# Minibinder design against an Actinomycetes carbon-nitrogen hydrolase family protein

Target sequence: MSTPPADGPLPATPLRVAAVQSAARPLRTADNARAAAARAADAAHRGARLVVLPELHLSAYDLPGLARGTASGRGTDDVAIRADASRQVTDPRLTPLAAVAVRQGVTVVVGAAVRHPDGRLTNSLLAVHPGGAVTVPYDKQHLWHDEEAALFTPGTRDAALTVDGWRLGLGVCYDMSFPEHARAAALAGAHALLYPAAFAAGTEHRAAVYLRARALENTVHTVFANPVEGPRDRPCAGTSAVYGPDGGTLSRAPAGRDTTILADLDPENLARVRGRLRMLAECRASTRPVPG

Starting binder sequence: GDDYSDEDKEIIAENQALIDEALYHIIRGRAVFTNVKDPKKQQKAYKSYMKKADKVLEKLKKRPKFTDEQKELLQDAKEMAKELRDKHD

Computed backbone of the complex, before any changes:
Amino acid sequence: MSTPPADGPLPATPLRVAAVQSAARPLRTADNARAAAARAADAAHRGARLVVLPELHLSAYDLPGLARGTASGRGTDDVAIRADASRQVTDPRLTPLAAVAVRQGVTVVVGAAVRHPDGRLTNSLLAVHPGGAVTVPYDKQHLWHDEEAALFTPGTRDAALTVDGWRLGLGVCYDMSFPEHARAAALAGAHALLYPAAFAAGTEHRAAVYLRARALENTVHTVFANPVEGPRDRPCAGTSAVYGPDGGTLSRAPAGRDTTILADLDPENLARVRGRLRMLAECRASTRPVPG
Amino acid sequence: GDDYSDEDKEIIAENQALIDEALYHIIRGRAVFTNVKDPKKQQKAYKSYMKKADKVLEKLKKRPKFTDEQKELLQDAKEMAKELRDKHD
Repeated sequence: MSTPPADGPLPATPLRVAAVQSAARPLRTADNARAAAARAADAAHRGARLVVLPELHLSAYDLPGLARGTASGRGTDDVAIRADASRQVTDPRLTPLAAVAVRQGVTVVVGAAVRHPDGRLTNSLLAVHPGGAVTVPYDKQHLWHDEEAALFTPGTRDAALTVDGWRLGLGVCYDMSFPEHARAAALAGAHALLYPAAFAAGTEHRAAVYLRARALENTVHTVFANPVEGPRDRPCAGTSAVYGPDGGTLSRAPAGRDTTILADLDPENLARVRGRLRMLAECRASTRPVPG
Repeated sequence: GDDYSDEDKEIIAENQALIDEALYHIIRGRAVFTNVKDPKKQQKAYKSYMKKADKVLEKLKKRPKFTDEQKELLQDAKEMAKELRDKHD
């Protein structure tokens, strides 16, 4: 059966989401995880139940440094996070994040380079759960060309998380450029899509165009977590944002500023918008399957 | 600033490593109830992690010179361990 699964139920309660717009220190995995934990704790104190940090945040988006730091896998300090065959992570460097998740009842999504038991390296999202587990639910499917594609293996599976009844489709950066990615998540029942990213300074306008369109055409929320700073040859200037199911802006960060933005995802608004904009229902009712 | 002597910085760093280790074991012990299905294996693994955490917490009782932030983290660790024991012991 190749039909998309039916919609899940709409959430019963609002979800406060945070997108963290901060700098990561290249290749300083332990320091970045501790800094991310401090940001997640602050966001949780402000009521966030989901905290989203940028693509490859535990190492920064430093492809030459990642290539050196993940070569052979034999150094005393591996920049990558190792996952087991069940996609679980027990790396002690994640302890500060896990402690925040447990203490404050928050889910944290953060980008990392992940080494798998078969030796593959993936550009992945870690999920840090309120129960204390750390998992790898998603590997970036559409790798940026050149250095990123040479370093990482593309993921092959769509994925989602559920937080407080909200189904959150998972993506990373360049995945947003492919409307098929967002549509598949929406047809699988996503209420929001997460796109942690590392758009370089001067390129962020494309993310706004993509994610407003992805939100509107699929009647979902989109979350853009983009960092500031980064390696000297490829700095980022943020403009993190949350867009609503009608394509409107729920929250937006200024360029260049270290900050965390918050947005409330409202199930009543989602229902109202989907009642007016029925593209998903019509797509599901169609006898002509979506290609792809 | 950097108001700590080099000797104090080393002690603070060592204390941070011990606090992190205690938290690690407590959190791993908590995660057992999500990751391990068999109730007997759950309890065995949980008790093993909590024993390791207790050993580190006993070392921490003997340490001097915690920063205010470290005192908060240590208190959090103790509270997390107590909550877990109240629920699963």

All structures and outcomes here were computed, not measured in the laboratory.

## 1. Binder positions 31 and 80

The first step put phenylalanine in place of Ala31, in the binder's first helix, and lysine in place of Met80, in its third. The old residues rested against the target's Ala133 and Val102, respectively.

The variant scored far below the starting design and was dropped. No reliable binding arrangement emerged. A bulky ring may have crowded the target's strand, or a charge may have suited the valine poorly.

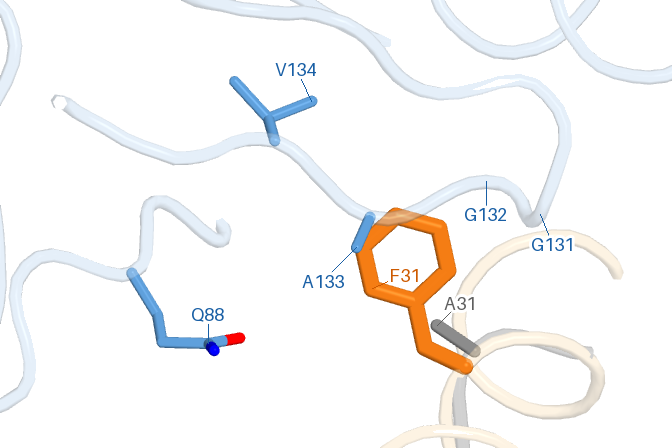
Phenylalanine in place of Ala31, overlaid on the earlier design's pose near target Gly132 and Ala133, with the old side chain gray, the new one orange and target residues blue. In every panel, a dashed line is a polar contact in that particular model; the text goes by what most predictions agree on, which may be fewer bonds.

## 2. Binder positions 23 and 83

Tyrosine went in place of both Leu23, which grazed the target's Thr95 and Ala99, and Glu83, which formed a salt bridge with its Arg103.

The predicted effect was strongly negative, so the starting design stayed. The complex was too uncertain to interpret, though added bulk and the lost charge were both plausible causes.

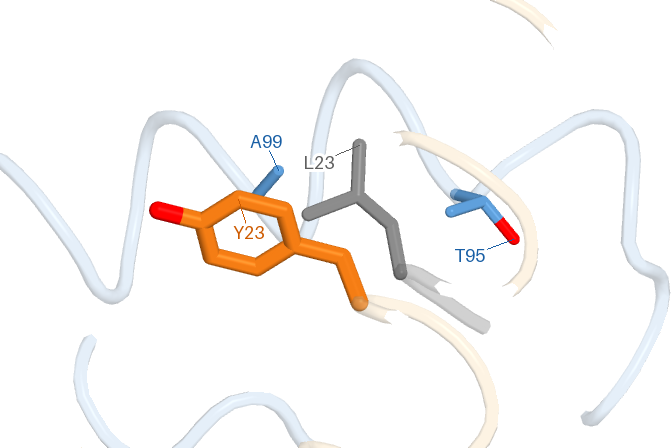
Tyrosine in place of Leu23, with target Thr95 and Ala99.

## 3. Binder positions 72 and 76

This step introduced aspartate in place of Glu72, which had no stable target contact, and tyrosine in place of Asp76, a salt-bridge partner of the target's Arg103.

The pair was expected to enhance affinity and became the running best. Asp72 now bridged to Arg103, while Tyr76 lay against that arginine and hydrogen-bonded to its backbone. The binder's Glu79 and Glu83 lost their bridges to it, and its Tyr24 gained contact with target Thr95. Engaging the arginine's charge, flank and backbone together may have been better than surrounding it with acids.

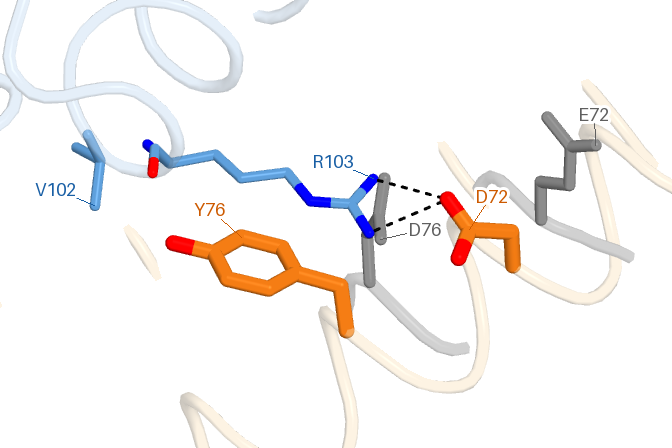
Tyrosine in place of Asp76 and aspartate in place of Glu72, with target Val102 and Arg103.

## 4. Binder positions 73 and 76

Serine was tried in place of Leu73, which only brushed the target's Arg103, with isoleucine in place of Tyr76, which packed and hydrogen-bonded there.

This design scored well below the running best and was set aside. Ile76 still touched the arginine, but its side chain could not hydrogen-bond. Ser73 made no lasting contact, and the binder's Asp72 lost its bridge. Nonpolar contact alone seemed insufficient here.

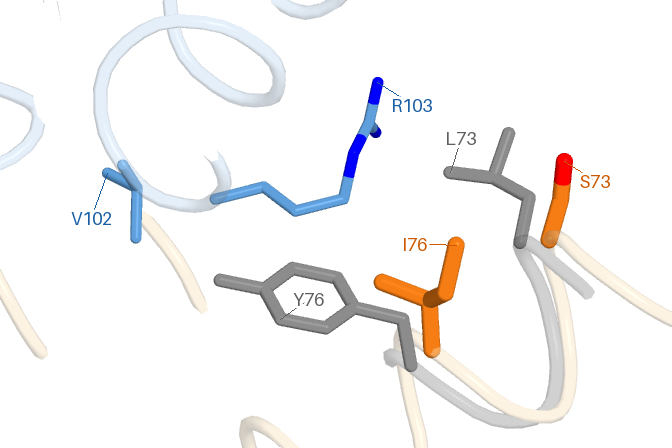
Isoleucine in place of Tyr76 and serine in place of Leu73, with target Val102 and Arg103.

## 5. Binder positions 28 and 35

Glutamine went in place of both Arg28, which lay against the target's Thr90, and Asn35, which touched and hydrogen-bonded to its Gln88.

The predicted effect was positive, and both mutations joined the running best. Gln28 kept the Thr90 contact. Gln35 preserved the asparagine's interactions, added a backbone hydrogen bond with Gln88 and reached target Ala133. The longer amide may have fitted this loop better, although the mutations were not tested separately.

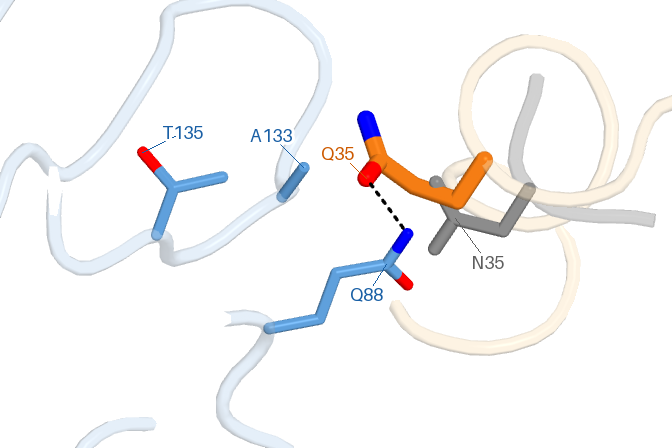
Glutamine in place of Asn35, with target Gln88, Ala133 and Thr135.

## 6. Binder positions 16 and 23

The mutations were threonine in place of Gln16, which grazed the target's Arg34, and phenylalanine in place of Leu23, in light contact with its Thr95 and Ala99.

Together they were expected to reduce affinity sharply, and neither was kept. Thr16 had no steady partner, Phe23 pressed against Ala99, and the binder's Asp72 lost its bridge to target Arg103. The ring may have nudged the binder out of position.

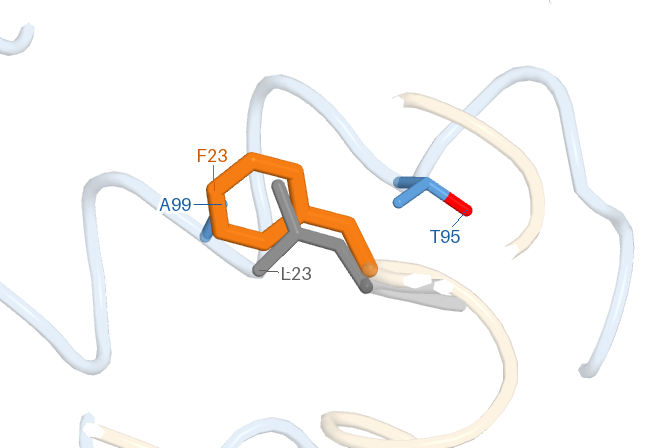
Phenylalanine in place of Leu23, with target Thr95 and Ala99.

## 7. Binder positions 20 and 80

This step placed leucine in place of Asp20, the salt-bridge partner of the target's Arg34, and isoleucine in place of Met80, which sat against its Val102.

The result scored far below the running best, which stood. The binder could not be placed with confidence. Leucine had no charge to offer the arginine, and branched isoleucine may have fitted less well than flexible methionine.

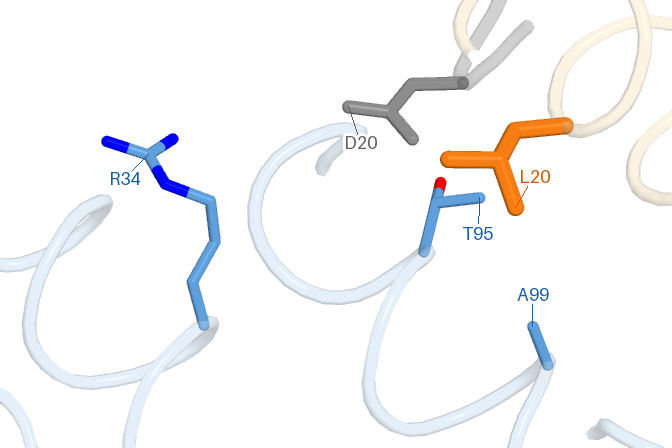
Leucine in place of Asp20, with target Arg34, Thr95 and Ala99.

## 8. Binder positions 73 and 76

Glutamate was introduced in place of both Leu73, at the fringe of the target's Arg103, and Tyr76, which lay along that residue and bonded to its backbone.

The predicted effect was negative, and the variant was discarded. Glu76 bridged to Arg103, but Asp72 no longer did, and Glu73 found no stable partner. The binder's Leu23 gained contact with target Thr95. Apparently one acid merely displaced another, while the tyrosine's interactions were lost.

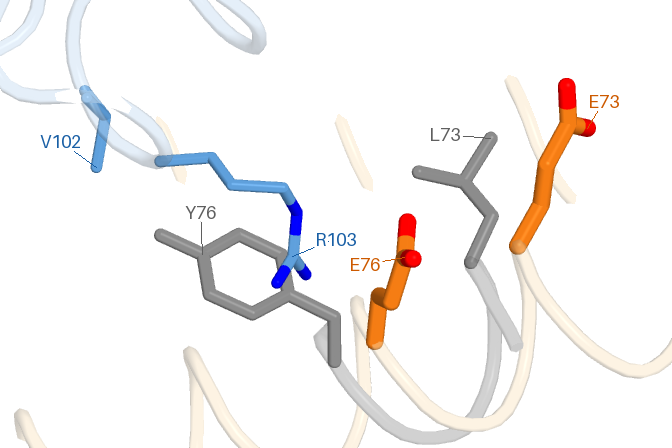
Glutamate in place of both Tyr76 and Leu73, with target Val102 and Arg103.

## 9. Binder positions 20 and 80

Asparagine went in place of Asp20, which paired with the target's Arg34, and phenylalanine in place of Met80, which touched its Val102.

A large reduction in affinity was expected, so the running best was unchanged. Asn20 lost the bridge and only skimmed target Thr95. Phe80 still met Val102, but the binder's Arg30 lost contact with that valine, and Tyr76 lost its hydrogen bond. Since asparagine resembles aspartate in shape, the missing charge was a likely factor, though the ring may also have disturbed its neighbors.

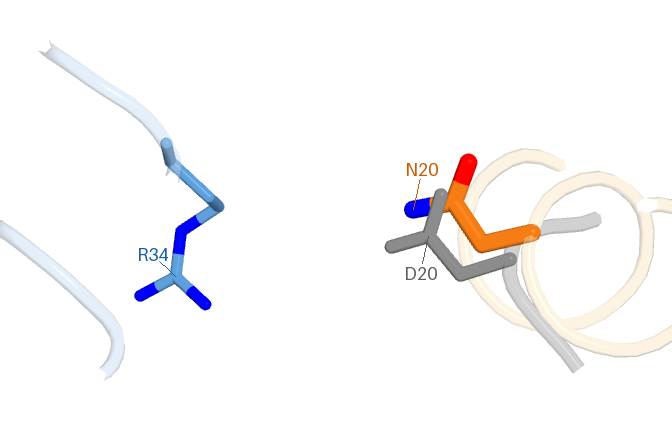
Asparagine in place of Asp20, with target Arg34.

## 10. Binder positions 35 and 76

Lysine was tried in place of Gln35, which bonded to the target's Gln88 and touched its Ala133. Aspartate went in place of Tyr76, which packed and hydrogen-bonded at target Arg103.

The predicted effect was strongly negative, and both were rejected. Lys35 barely reached target Gln88 and Thr90, and the binder's Gln28 and Ala31 lost their packing. Asp76 touched Arg103 and took over the bridge from Asp72. The binder's hold seemed to loosen at both sites.

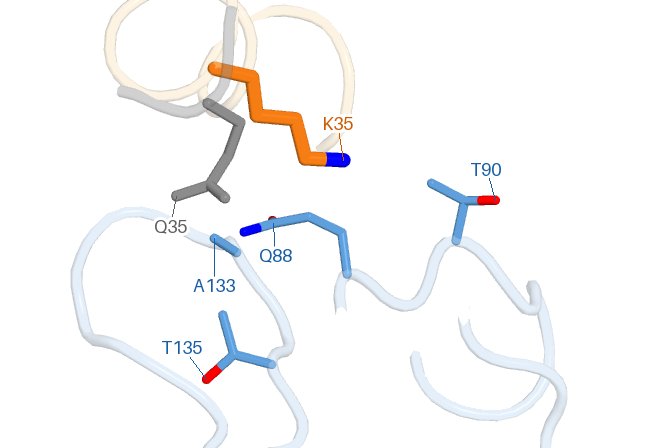
Lysine in place of Gln35, with target Gln88, Thr90, Ala133 and Thr135.

## 11. Binder positions 27 and 30

This step put leucine in place of Ile27, which nestled against the target's Ala98, Ala99 and Gly132. Glutamine went in place of Arg30, which touched target Val102 and Gly131 and hydrogen-bonded to the glycine's backbone.

The variant scored far below the running best and went no further. Leu27 traded Gly132 for Val102, while Gln30 kept the hydrogen bond but lost the packing. Isoleucine's shape may have mattered on this patch of small residues, though its role was not isolated.

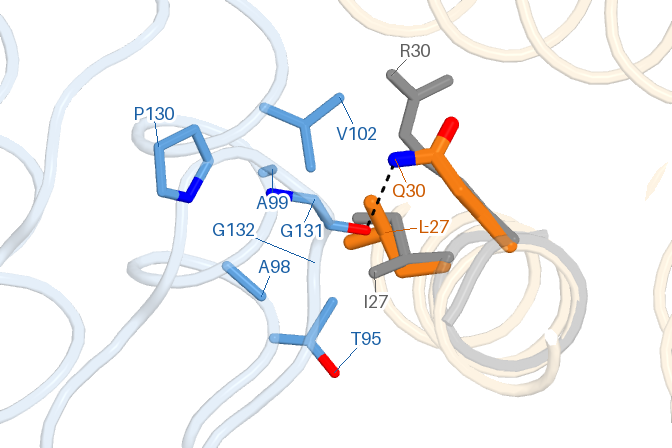
Leucine in place of Ile27 and glutamine in place of Arg30, with target Ala98, Ala99, Val102, Gly131 and Gly132.

## 12. Binder positions 24 and 76

Phenylalanine went in place of Tyr24, which covered the target's Thr90, Pro92 and Thr95 and hydrogen-bonded to the Thr90 backbone. Serine went in place of Tyr76, the packing and hydrogen-bonding partner of target Arg103.

These mutations were expected to reduce affinity and were not retained. Phe24 kept the packing but, lacking a hydroxyl, lost the bond. Ser76 hardly reached Arg103, and Asp72 lost its bridge. New packing by the binder's Gln16 and Met80 apparently did not compensate.

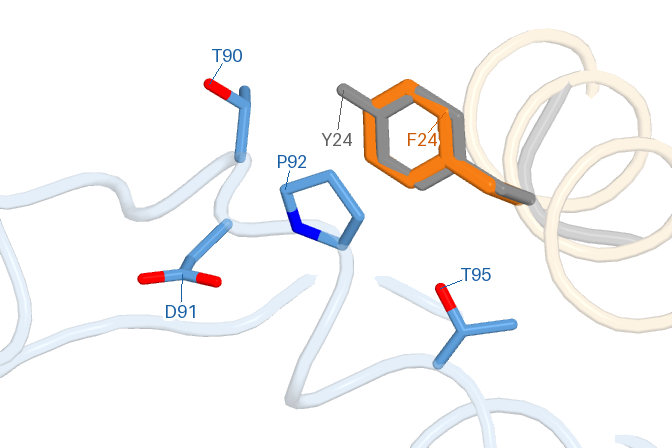
Phenylalanine in place of Tyr24, with target Thr90, Pro92 and Thr95.

## 13. Binder position 31

The only mutation was leucine in place of Ala31, which rested on the target's Ala133.

It scored above the running best and was carried forward. Leu31 covered target Gly132 as well as Ala133. The gain came even though the binder's Tyr24 and Gln28 stopped packing against target Thr90, and Gln35 against target Gln88. Leucine probably filled space over the strand that alanine had left open.

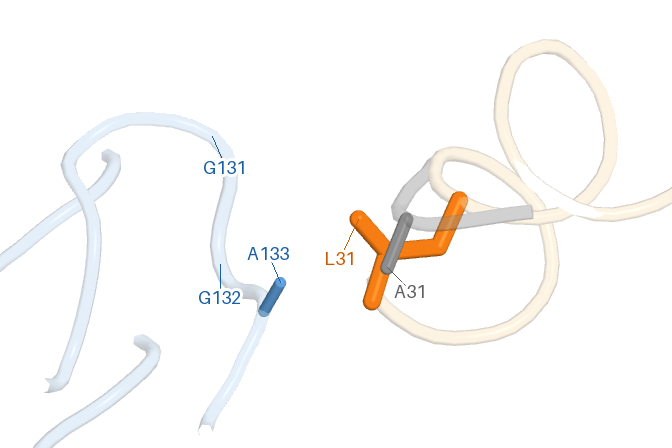
Leucine in place of Ala31, with target Gly131, Gly132 and Ala133.

## 14. Binder positions 30 and 35

Tyrosine was tried in place of Arg30, which hydrogen-bonded to the target's Gly131 backbone, with leucine in place of Gln35, by then only grazing its Gln88 and Ala133.

The predicted effect was heavily negative, leaving the running best intact. Without a dependable model of the complex, the cause remained unclear, though a rigid ring may have fitted poorly beside the glycine's loop.

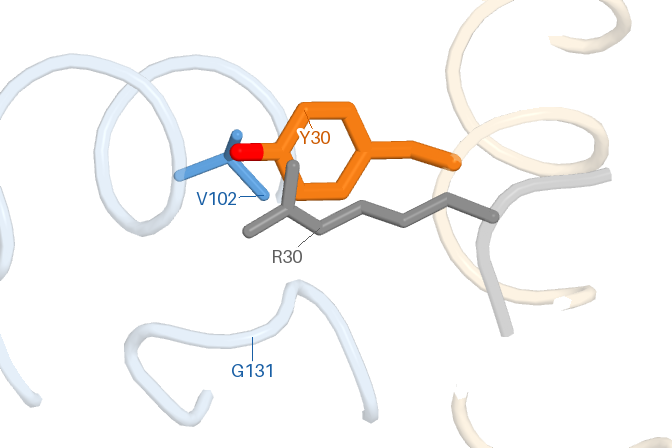
Tyrosine in place of Arg30, with target Val102 and Gly131.

## 15. Binder positions 16 and 23

Tryptophan went in place of Gln16, which now lay against the target's Arg34, and tyrosine in place of Leu23, which skimmed its Thr95 and Ala99.

This pair scored far below the running best and was dropped. Trp16 made only slight contact with Arg34, and Tyr23 pressed on Ala99. The binder's Ile27 gained target Val102 and its Leu73 gained target Arg103, but Asp72 lost its bridge. As in step 6, a ring at position 23 may have shifted the binder.

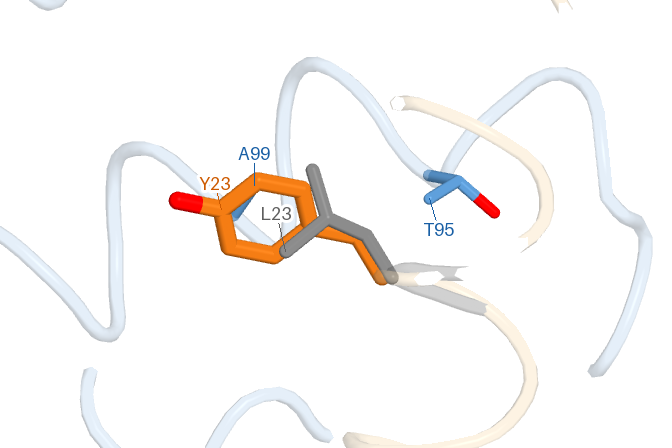
Tyrosine in place of Leu23, with target Thr95 and Ala99.

## 16. Binder position 30

Asparagine was introduced in place of Arg30, which hydrogen-bonded to the target's Gly131 backbone.

The predicted effect was roughly neutral, and arginine stayed. Asn30 lost the bond and barely met Gly131, suggesting that the bond contributed little. This also made Leu27 the likelier cause of the loss in step 11, though the background had changed.

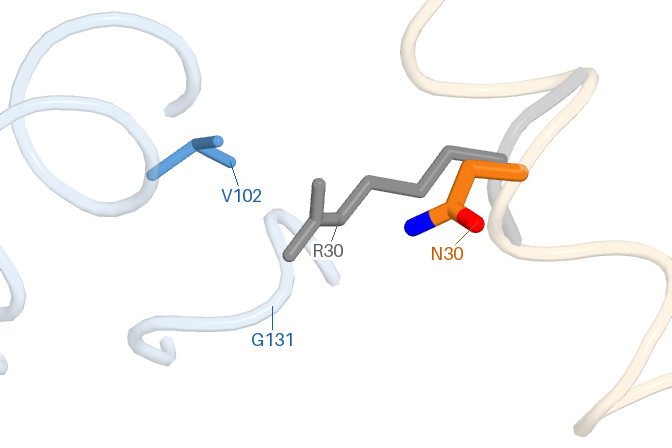
Asparagine in place of Arg30, with target Val102 and Gly131.

## What the target wants from a binder

The best design overall came from step 13 and carried Gln28, Leu31, Gln35, Asp72 and Tyr76. It scored far above the start, with a confidently predicted interface.

Final binder sequence: GDDYSDEDKEIIAENQALIDEALYHIIQGRLVFTQVKDPKKQQKAYKSYMKKADKVLEKLKKRPKFTDEQKDLLQYAKEMAKELRDKHD

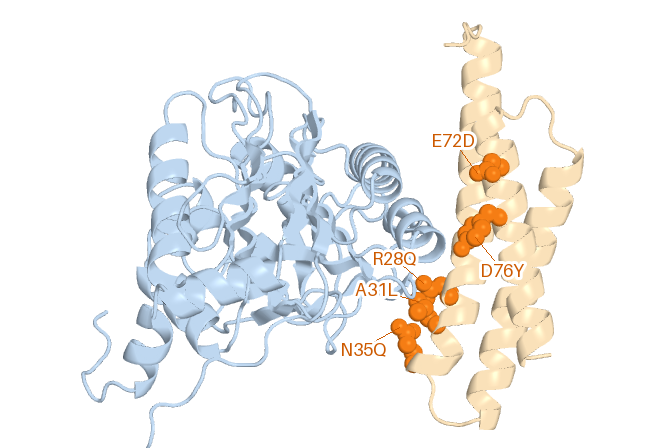
The final complex, with the target pale blue, the binder pale orange and the side chains that differ from the start as orange spheres.

The predictions favored a nonpolar center: binder Ile27 on target Ala98, Ala99 and Gly132, Leu31 on target Gly132 and Ala133, and flexible Met80 on target Val102. Binder Tyr24 offered a ring to target Pro92 and Thr95 and a hydroxyl to the Thr90 backbone.

Each of the target's interface arginines was best served by an acid with a packing neighbor: binder Asp20 and Gln16 for Arg34, and binder Asp72 and Tyr76 for Arg103. Glutamines at binder positions 28 and 35 helped as a pair, although their contacts later faded, and position 30 tolerated asparagine.

The predictions argued against rings at binder positions 23, 30 and 31, removing the charge at 20, and replacing Ile27, Tyr76 or Met80. Those warnings all came from paired mutations, so individual blame remained uncertain. Of the improvements, only that from Leu31 was shown in isolation.